# A four-helix minibinder against an Actinoplanes polyketide cyclase-like protein

The target is a polyketide cyclase/dehydrase/lipid transport protein from Actinoplanes.

Target sequence: MSTIHFTETSTATPEQLLAGITDFGPGRQELFANSSDAGLRVHGSGPDWADVTEGAGGVWERLRYDWSDPRRIVMTTTDSNLWGGNSGHTYTLTPLPDGTTRLDAVVVRDGKNLKGKVTGLLLGSVAKGALGKALHNTVKAIEARHAVAR

Starting binder: DDDDDDDDDDDLSEAVEKLAEARAALQQGDDGYFDEFIEAISEFDSESAREFLEELSEDEDVDREDIRDIVRILLSVILNGAF

In silico complex, binder last:
């Protein structure tokens, strides 16, 4: 089982970040490289929850999103080809005094098979920098979306 | 097309080039992909990760296709920024 923590600071508001992270419409792959349009399937959704499958690059997972607290987006892995029952992502959005928002991402990968156990361990060591850059790119894409809209 | 040439990450550019060679070898069914990948990740350091992968590759009970899948996923994350 692997736990990784990333931190980003964004000019987007908590509401803007939440809106981007929870937008499951076409084009989500522009925000999240791990959620290709071909791999994205929405099974159900409501005002503060969603049940989706996301995937790219040979990995897929079904995630139950819960943002009943809009400052804390909980993404529970309910099915995956690699990740087991303790797996999930939690994004915490903290408004800062200077008007920016801090995003803390905690990612737990609990491998359910040999591939998942080995991949999860190695993502936290070999690919940790690339995963951090991916989160950074997600945040920048959300910022750009709102700069154009405004 | 080469989409990394203009990045500010010069040291990473060399490592990324070696990883792209390992990915090409893997896609072609070249068993040399593994040694290429092991050497390329030395730039990212994890002596533990290299030793673990090498031990895994020598374990006769481990499916060779699982090793290939693991390397392919890691290459995808590192090269494409995917999970």
């Amino acid at each position: 089982m692997s736990t990784i923590h990333f931190t980003e600071t964004s000019t987007a508001t908590p509401e803007q970040l939440l809106a981007g992270i929870t937008d499951f419409g076409p084009g989500r792959q522009e925000l999240f490289a791990n959620s290709s349009d071909a791999g994205l399937r929405v099974h159900g959704s409501g005002p503060d929850w969603a049940d989706v499958t996301e995937g790219a690059g040979g990995v897929w997972e079904r995630l139950r999103y819960d943002w009943s607290d809009p400052r804390r987006i909980v993404m529970t892995t309910t099915d995956s080809n690699l990740w087991g029952g303790n797996s999930g992502h939690t994004y915490t959005l903290t408004p800062l005094p200077d008007g920016t928002t801090r995003l803390d991402a905690v990612v737990v990968r609990d491998g359910k098979n040999l591939k998942g156990k080995v991949t999860g361990l190695l993502l936290g060591s070999v690919a940790k920098g690339a995963l951090g850059k991916a989160l950074h790119n997600t945040v920048k894409a959300i910022e750009a979306r709102h700069a154009v809209a405004r | 097309d080469d989409d990394d040439d203009d990045d500010d990450d010069d040291d990473l550019s060399e490592a990324v080039e070696k990883l792209a060679e390992a990915r090409a070898a893997l896609q072609q069914g070249d068993d040399g992909y593994f040694d290429e990948f092991i050497e390329a990740i030395s730039e990212f350091d994890s002596e533990s990760a290299r030793e673990f992968l090498e031990e895994l590759s020598e374990d006769e009970d481990v499916d060779r296709e699982d090793i290939r899948d693991i390397v392919r996923i890691l290459l995808s994350v590192i090269l494409n920024g995917a999970f």

Everything below, structures and outcomes alike, is computed; no binding has been measured in an assay.

## The binder's tail and the target's Lys115

The first mutant carries Asp9Glu + Leu74Glu + Phe83Tyr, in helix 1, helix 4 and the C-terminal tail. Together the changes are predicted to be harmful, and the starting design remains the best design so far. In that design, Leu74 lies against the target's Leu122 and Leu123, Phe83 covers Asn34 and Val59, and Asp9 has no lasting contact. The mutant has no reliable modelled placement, so its new contacts can't be read. A likely contributor is Glu74, which would bring a negative charge to a greasy patch of leucines.

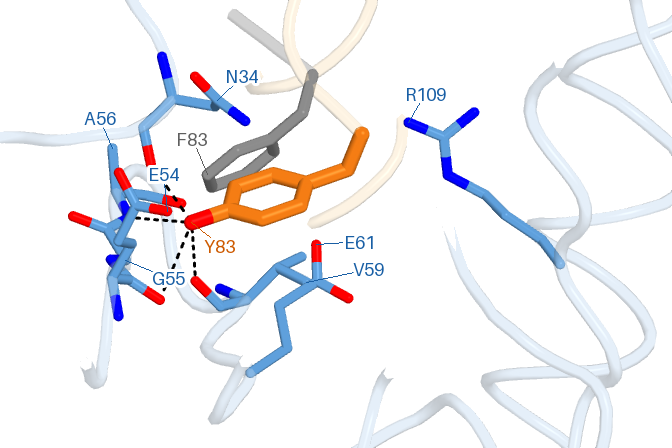
Phe83Tyr in close-up, with the old side chain in gray, the new one in orange and target residues including Asn34, Val59 and Arg109 in blue. Here and below, any dashes link polar atoms that lie close in one sampled model; the text goes by what most predictions agree on, which may be fewer bonds.

Next comes Ser46Pro + Asp69Glu, at the start of helix 3 and in helix 4. This pair is predicted to be harmful too, and is not carried forward. Asp69 forms a salt bridge with the target's Lys115, while Ser46 only grazes Ser125. With the pair in place, the model can't settle on a pose. Glutamate keeps the negative charge but is longer than aspartate, so its size may suit this spot less well, though the proline could equally be to blame.

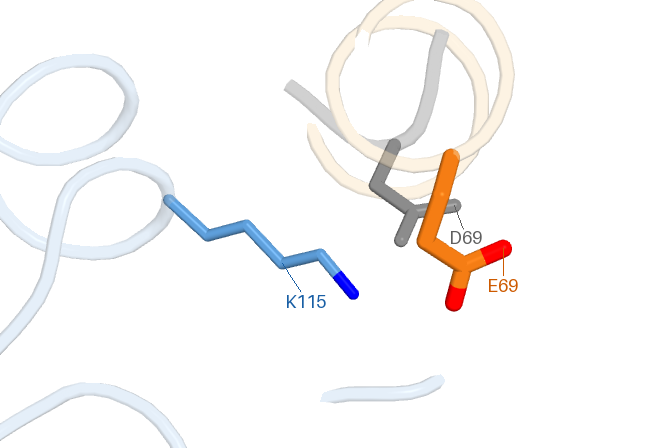
Asp69Glu beside the target's Lys115.

Another mutant combines Asp66Glu + Ile67Leu + Ala82Ile + Phe83Gln, spanning helix 4 and the tail. It is predicted to be harmless, roughly level with the best design so far, which stays as it was. Asp66 starts with a salt bridge to Lys115, and Glu66 keeps only a glancing contact there. Gln83 gives up Phe83's hold on Asn34 and Val59, while Ile82 now rests on Ala130, as does the unchanged Ile78. Residue 67 has no steady contact in either form. Perhaps the new greasy contacts on Ala130 offset what is lost elsewhere.

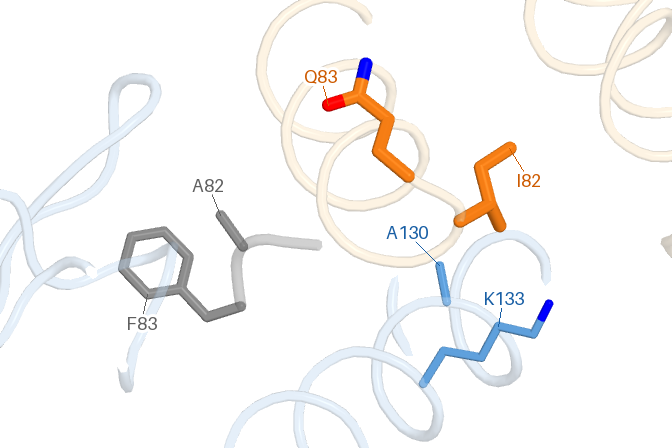
Phe83Gln and Ala82Ile near the target's Ala130 and Lys133.

The following mutant keeps to the tail, with Ala82Met + Phe83Gln. It is predicted to be helpful, and becomes the best design so far. The contacts don't readily explain why. Met82 touches nothing steadily, where Ala82 had grazed Ala33 and Asn34, and Gln83 trades Phe83's contacts for a faint one with Asn137. The one gain is in helix 4, where Ile73 now also reaches Gly58. Phe83Gln was also in the previous, merely harmless mutant, so neither change can claim the credit alone.

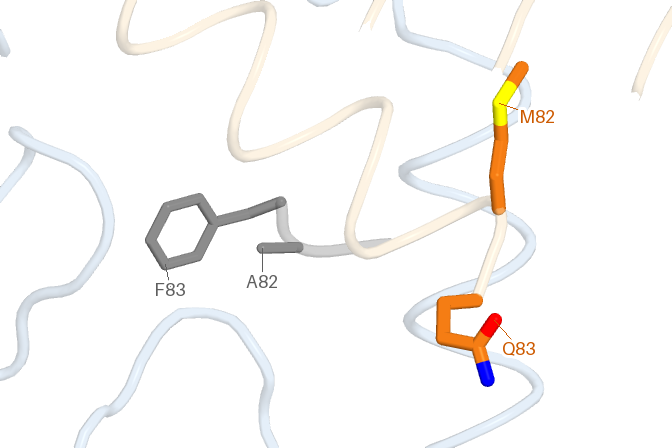
Phe83Gln and Ala82Met in the tail, where no target residue is close enough to be drawn.

## Helices 3 and 4 over the target's leucines

Leu53Lys + Asp66Ser + Leu74Tyr alters one residue in helix 3 and two in helix 4. The set is predicted to be very harmful, and is dropped. Leu53 had covered the target's Leu122, Leu74 had covered Leu122 and Leu123, and Asp66 had paired with Lys115. None of these contacts can be traced in the mutant, which has no dependable pose. One plausible reason is that Lys53 would set a positive charge against Leu122, which offers it nothing polar.

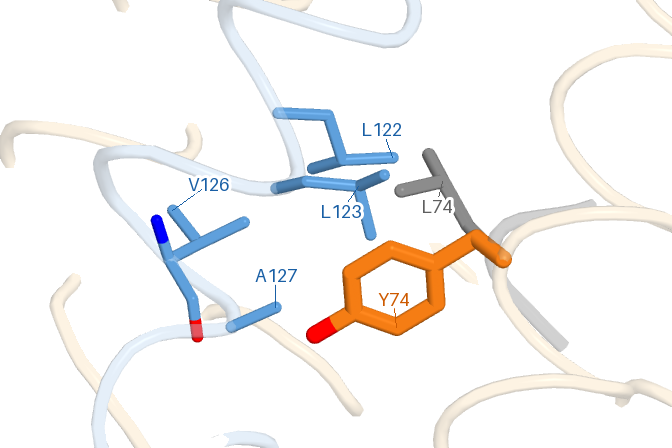
Leu74Tyr near the target's Leu122, Leu123, Val126 and Ala127.

Asp3Leu + Ser48Val changes the N-terminal loop and helix 3. This mutant is predicted to be harmless, and the best design so far is kept. Neither position has a steady contact with the target, before or after, which probably explains the small effect. Elsewhere, Phe44 settles onto Val126, with no clear benefit.

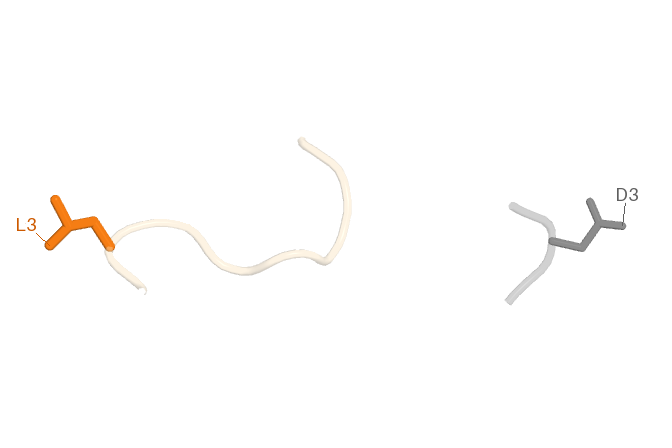
Asp3Leu in the N-terminal loop, with no target residue close enough to be drawn.

Then comes Phe52Lys + Ile70Leu + Ile78Thr + Gly81Leu, across helix 3, helix 4 and the tail. Its predicted effect is very harmful, so it goes no further. Phe52 had rested on Val118 and Leu121, Ile70 on Lys115 and Val118, and Ile78 on Ala127, while Gly81 brushed Ala130 and Lys133. The mutant's pose is too uncertain to show what replaces them. Lys52 is a reasonable suspect, since it swaps a large aromatic ring for a charge on a greasy surface, but the other three changes can't be cleared.

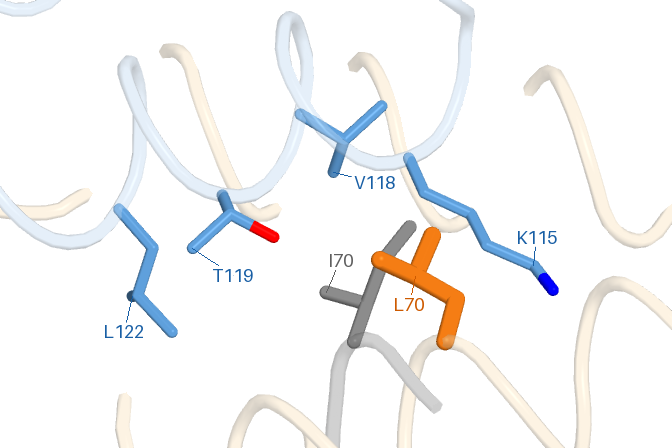
Ile70Leu near the target's Lys115, Val118, Thr119 and Leu122.

Asp66Trp + Ile73Ser + Val77Trp makes three changes along helix 4. They are predicted to be very harmful, and the best design so far is unchanged. Asp66 had its salt bridge with Lys115, Ile73 touched Gly58, Val59 and Thr119, and Val77 sat against Leu123 and Leu131. No trustworthy arrangement emerges for the mutant. Size may matter here: tryptophan is far bulkier than the valine that fits between those two leucines.

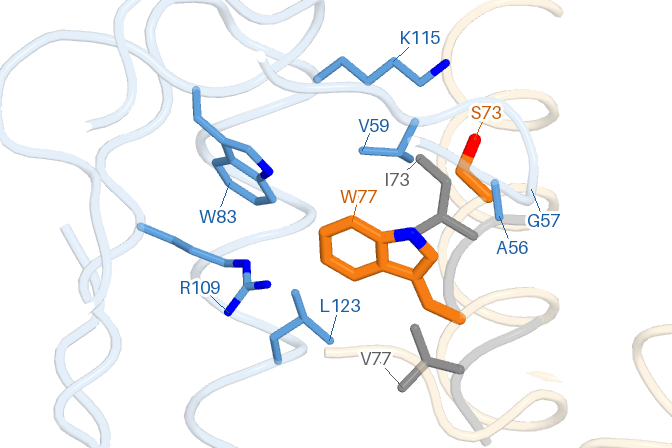
Val77Trp and Ile73Ser among target residues including Val59, Lys115 and Leu123.

## Fine fit along Val118 and Val126

Ile41Val + Ala49Leu + Ile70Phe + Ser76Asp touches helices 2, 3 and 4. The mutant is predicted to be very harmful, and is set aside. Before the change, Ile41 lies on Val126, Ile70 on Lys115 and Val118, Ala49 close to Leu122, Ser125 and Val126, and Ser76 near Gly57. Afterwards the model has no firm view of the interface. Most of these swaps keep a greasy side chain greasy, so a change of size may be what hurts, though Ser76Asp also adds a charge.

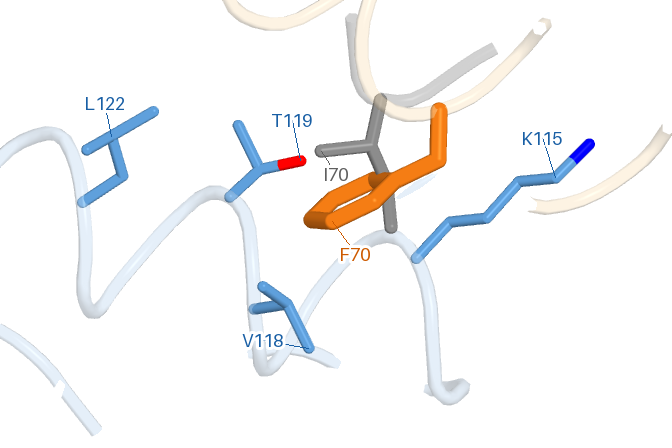
Ile70Phe near the target's Lys115, Val118, Thr119 and Leu122.

Phe44Leu + Ser46Tyr + Ile78Val + Gln83Arg spreads over helices 2, 3 and 4 and the tail. It too is predicted to be very harmful, and isn't kept. In the best design so far, Ser46 sits on Val126, which Phe44 also grazes, Ile78 covers Ala127, and Gln83 lightly meets Asn137. The mutant's own contacts are unknown for want of a confident model. Tyrosine is much larger than serine, so crowding near Val126 is one possible cause.

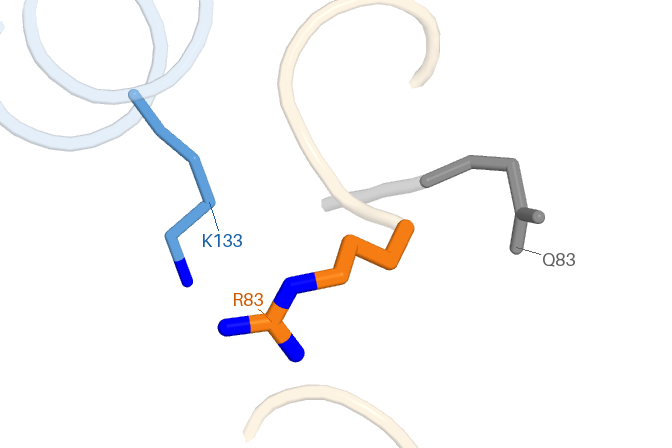
Gln83Arg near the target's Lys133.

## Helix 4's end, the tail and Thr119

Leu74Asn + Gly81Pro changes helix 4 and the tail. This mutant is predicted to be harmful, so both changes are left out. Its pose is readable: Asn74 still meets Leu122 but loses Leu123, Ile73 lets go of Thr119, and Pro81 grazes Ala130 and Ala134 where Gly81 grazed Ala130 and Lys133. Phe44 does gain Val126. The polar asparagine probably makes a poorer partner for the leucines than Leu74 did.

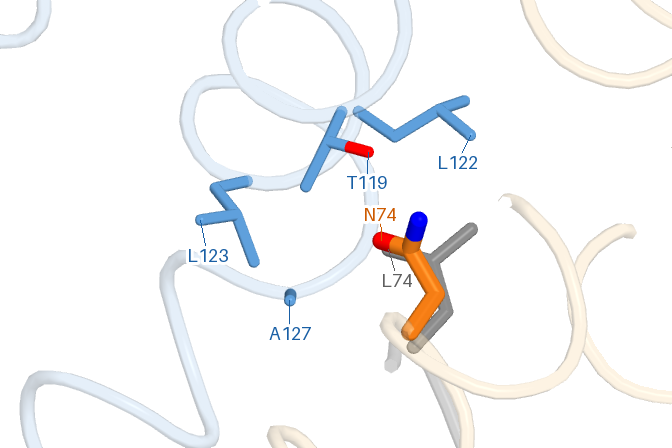
Leu74Asn near the target's Thr119, Leu122, Leu123 and Ala127.

The next mutant is Glu55Leu + Leu74Asn + Gly81Pro + Met82Ser, in helix 3, helix 4 and the tail. It is predicted to be helpful, and becomes the best design so far. The binder shifts on the target. Leu55 now covers Lys117 and Val118, where Glu55 had touched nothing, and Asn74 forms a hydrogen bond to Thr119. Pro81 rests on Ala130 and Leu131, and Ser82 hydrogen-bonds with Asn34 and with the backbone of Ala33 and Asn34. Ser48 gains a hydrogen bond to Ser125, while Asp66 leaves Lys115.

Two of the changes had just been predicted harmful as a pair, so the turnaround comes with Glu55Leu and Met82Ser, though not from either one provably. Leu55's greasy contact with Val118 is a likely part of it.

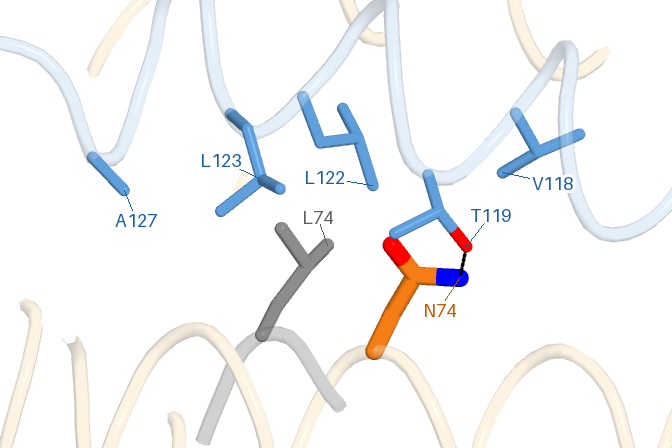
Leu74Asn near the target's Val118, Thr119, Leu122, Leu123 and Ala127.

Arg72Pro + Asn80Tyr + Gln83Glu falls in helix 4 and the tail. The trio is predicted to be very harmful, and the best design so far holds. Since the shift, Gln83 nestles against Phe6 and Leu135, Arg72 skims Gly57 and Gly58, and Asn80 skims Ala33. The mutant's placement is left unresolved. Glu83 would put a full charge beside Phe6 and Leu135, which may be costly.

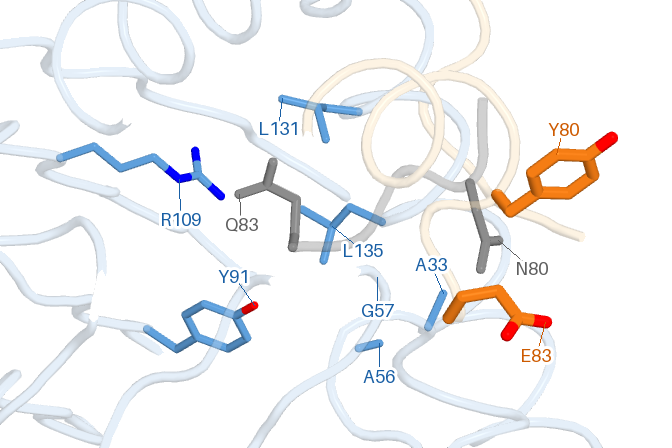
Gln83Glu and Asn80Tyr near target residues including Ala33, Gly57, Leu131 and Leu135.

## Phe52, Ile73 and Gln83 together

Phe52Ala + Ile73Gln + Gln83Tyr links helix 3, helix 4 and the tail. It is predicted to be very harmful, and is rejected, even though its pose is readable and has new hydrogen bonds. Gln73's side chain bonds to the backbone of Gly57, and Tyr83's backbone bonds to Asn34. Against that, Ala52 only skims Leu121 and Leu122 where Phe52 had covered Val118, Asp69 loses its packing on Lys115, and Asp59 leaves Leu114. Alanine is probably too small to replace the phenylalanine.

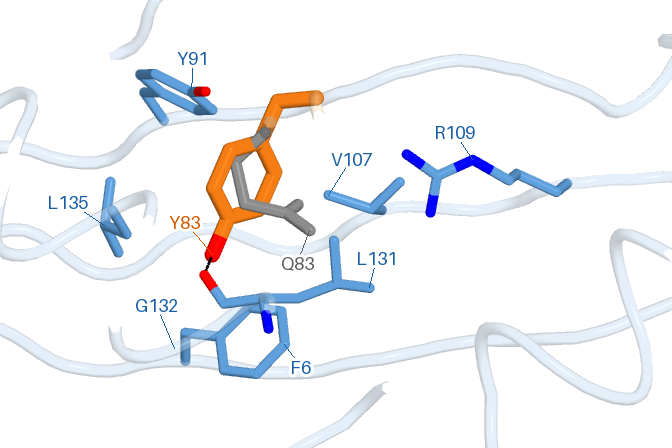
Gln83Tyr near target residues including Phe6, Arg109, Leu131 and Leu135.

Phe44Gln + Ile70Glu + Ser76Gly + Gln83Lys follows, in helix 2, helix 4 and the tail. Its predicted effect is very harmful, and nothing is carried over. Phe44 had covered Val126, Ile70 had covered Leu114, Lys115 and Val118, Ser76 had met Gly57, and Gln83 had met Phe6 and Leu135. None of this can be followed in the mutant, whose pose is unclear. Lys83 may suffer as Glu83 might, from a charge beside greasy residues, this time a positive one.

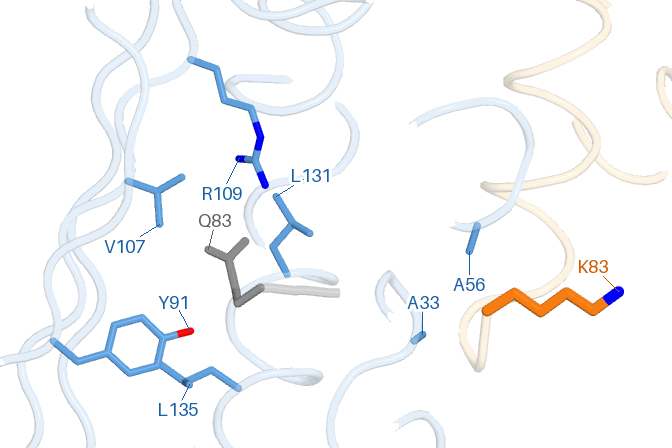
Gln83Lys near target residues including Ala33, Arg109, Leu131 and Leu135.

## Helix 3 against Lys117 and Ser125

Asp45Ile + Leu55Lys pairs the loop before helix 3 with helix 3 itself. The mutant is predicted to be harmful, and Leu55 stays in the best design so far. Lys55 loses the contacts with Lys117 and Val118, and the binder shifts again. Asp66 recovers its salt bridge with Lys115, but Ser48 loses its hydrogen bond to Ser125. Ile45 brushes Ser125 and Val126. Lys55 and the target's Lys117 are both positive, so repulsion is a fair guess.

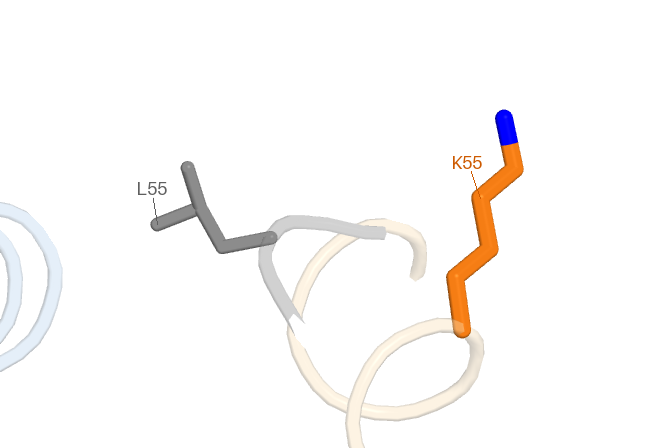
Leu55Lys in helix 3, with no target residue close enough to be drawn.

Asp9Glu + Phe44Tyr + Ser48Ala + Leu56Gln covers helices 1, 2 and 3. The four are predicted to be very harmful, and are discarded. Glu9 loses the salt bridge that Asp9 had made with Lys133, Gln56 only grazes Leu114, and Ala48 no longer bonds to Ser125. Tyr44 still covers Val126. Alanine has no hydroxyl to form Ser48's hydrogen bond, which may account for part of the loss. Ser48Val was harmless earlier, when that bond did not yet exist.

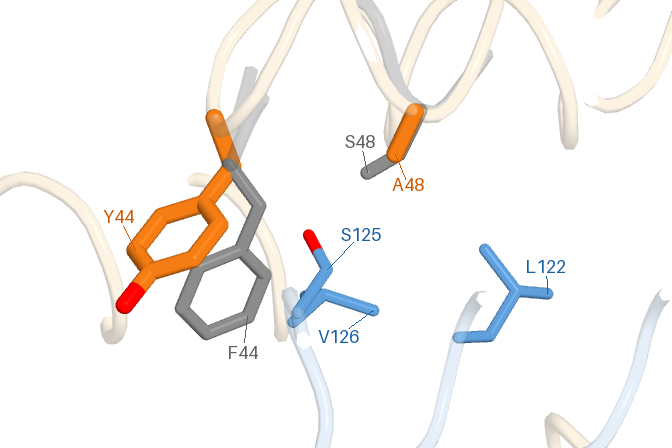
Ser48Ala and Phe44Tyr near the target's Leu122, Ser125 and Val126.

## Helix 1 and Val126

Asp3Leu + Ala15Leu + Asp45Ser changes the N-terminal loop, helix 1 and the loop before helix 3. It is predicted to be helpful, and becomes the best design so far. Leu15 now covers Val126, which Ala15 did not reach. Leu3 touches nothing, Ser45 gives up Asp45's slight contact with Ser125, and the unchanged Leu55 adds Leu121. The larger greasy side chain at position 15 is the likeliest source of the gain, though the three changes were never separated.

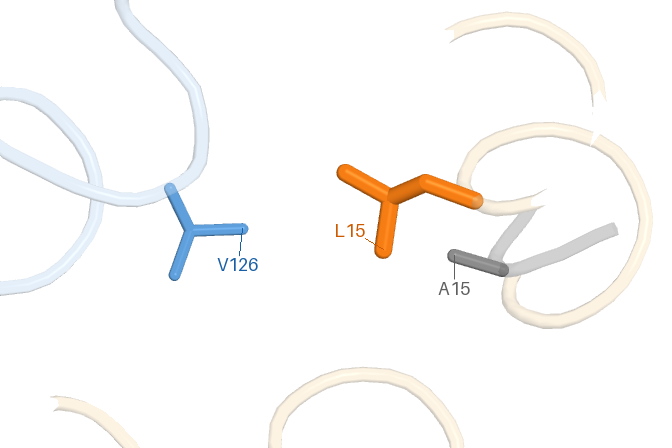
Ala15Leu near the target's Val126.

This mutant is the best of all, and is predicted to be far better than the starting design.

Final binder: DDLDDDDDDDDLSELVEKLAEARAALQQGDDGYFDEFIEAISEFSSESAREFLELLSEDEDVDREDIRDIVRINLSVILNPSQ

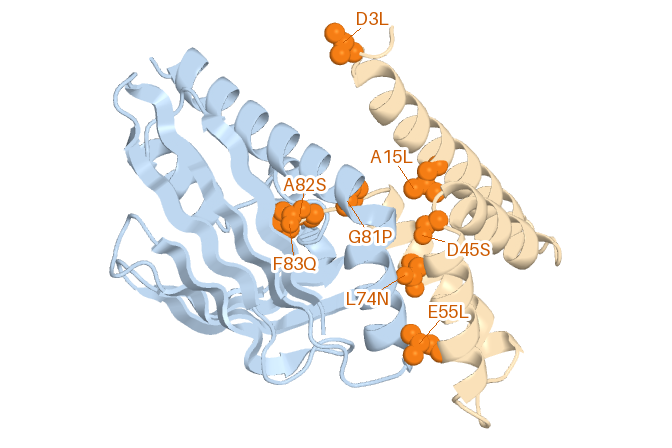
The whole final complex, with the target in pale blue, the binder in pale orange and the side chains that differ from the start as orange spheres.

## What this target wants from a binder

The predictions favor a greasy binder face over the target's helical stretch from Leu114 to Leu135. In the final model, Leu15, Ile41 and Phe44 cover Val126, Phe52 and Leu55 cover Val118, Leu56 meets Leu114, and Ile70 spans Leu114, Lys115 and Val118. Every mutant that altered Phe44, Phe52 or Ile70 is predicted to be very harmful, even when the substitute was also greasy, so both size and shape probably matter. Those changes always came with others, so the blame stays shared.

Polar side chains are favored in a few places. Asp69 suits Lys115, and the one mutant with glutamate there did worse. Ser48 bonds to Ser125 and Ser82 to Asn34. Asn74 bonds to Thr119, but it was predicted to be helpful only alongside Glu55Leu and Met82Ser.

At position 83, glutamine is the best choice seen. It lies against Phe6, Leu131 and Leu135 and also forms hydrogen bonds, whereas every mutant with tyrosine, arginine, lysine or glutamate there is predicted to be harmful.

What to avoid, then, is charge against the leucines and valines, lysine at position 55 near Lys117, and bulky replacements where helix 4 fits closely, such as tryptophan at Val77. Positions without target contacts, such as Asp3, seem freer to change.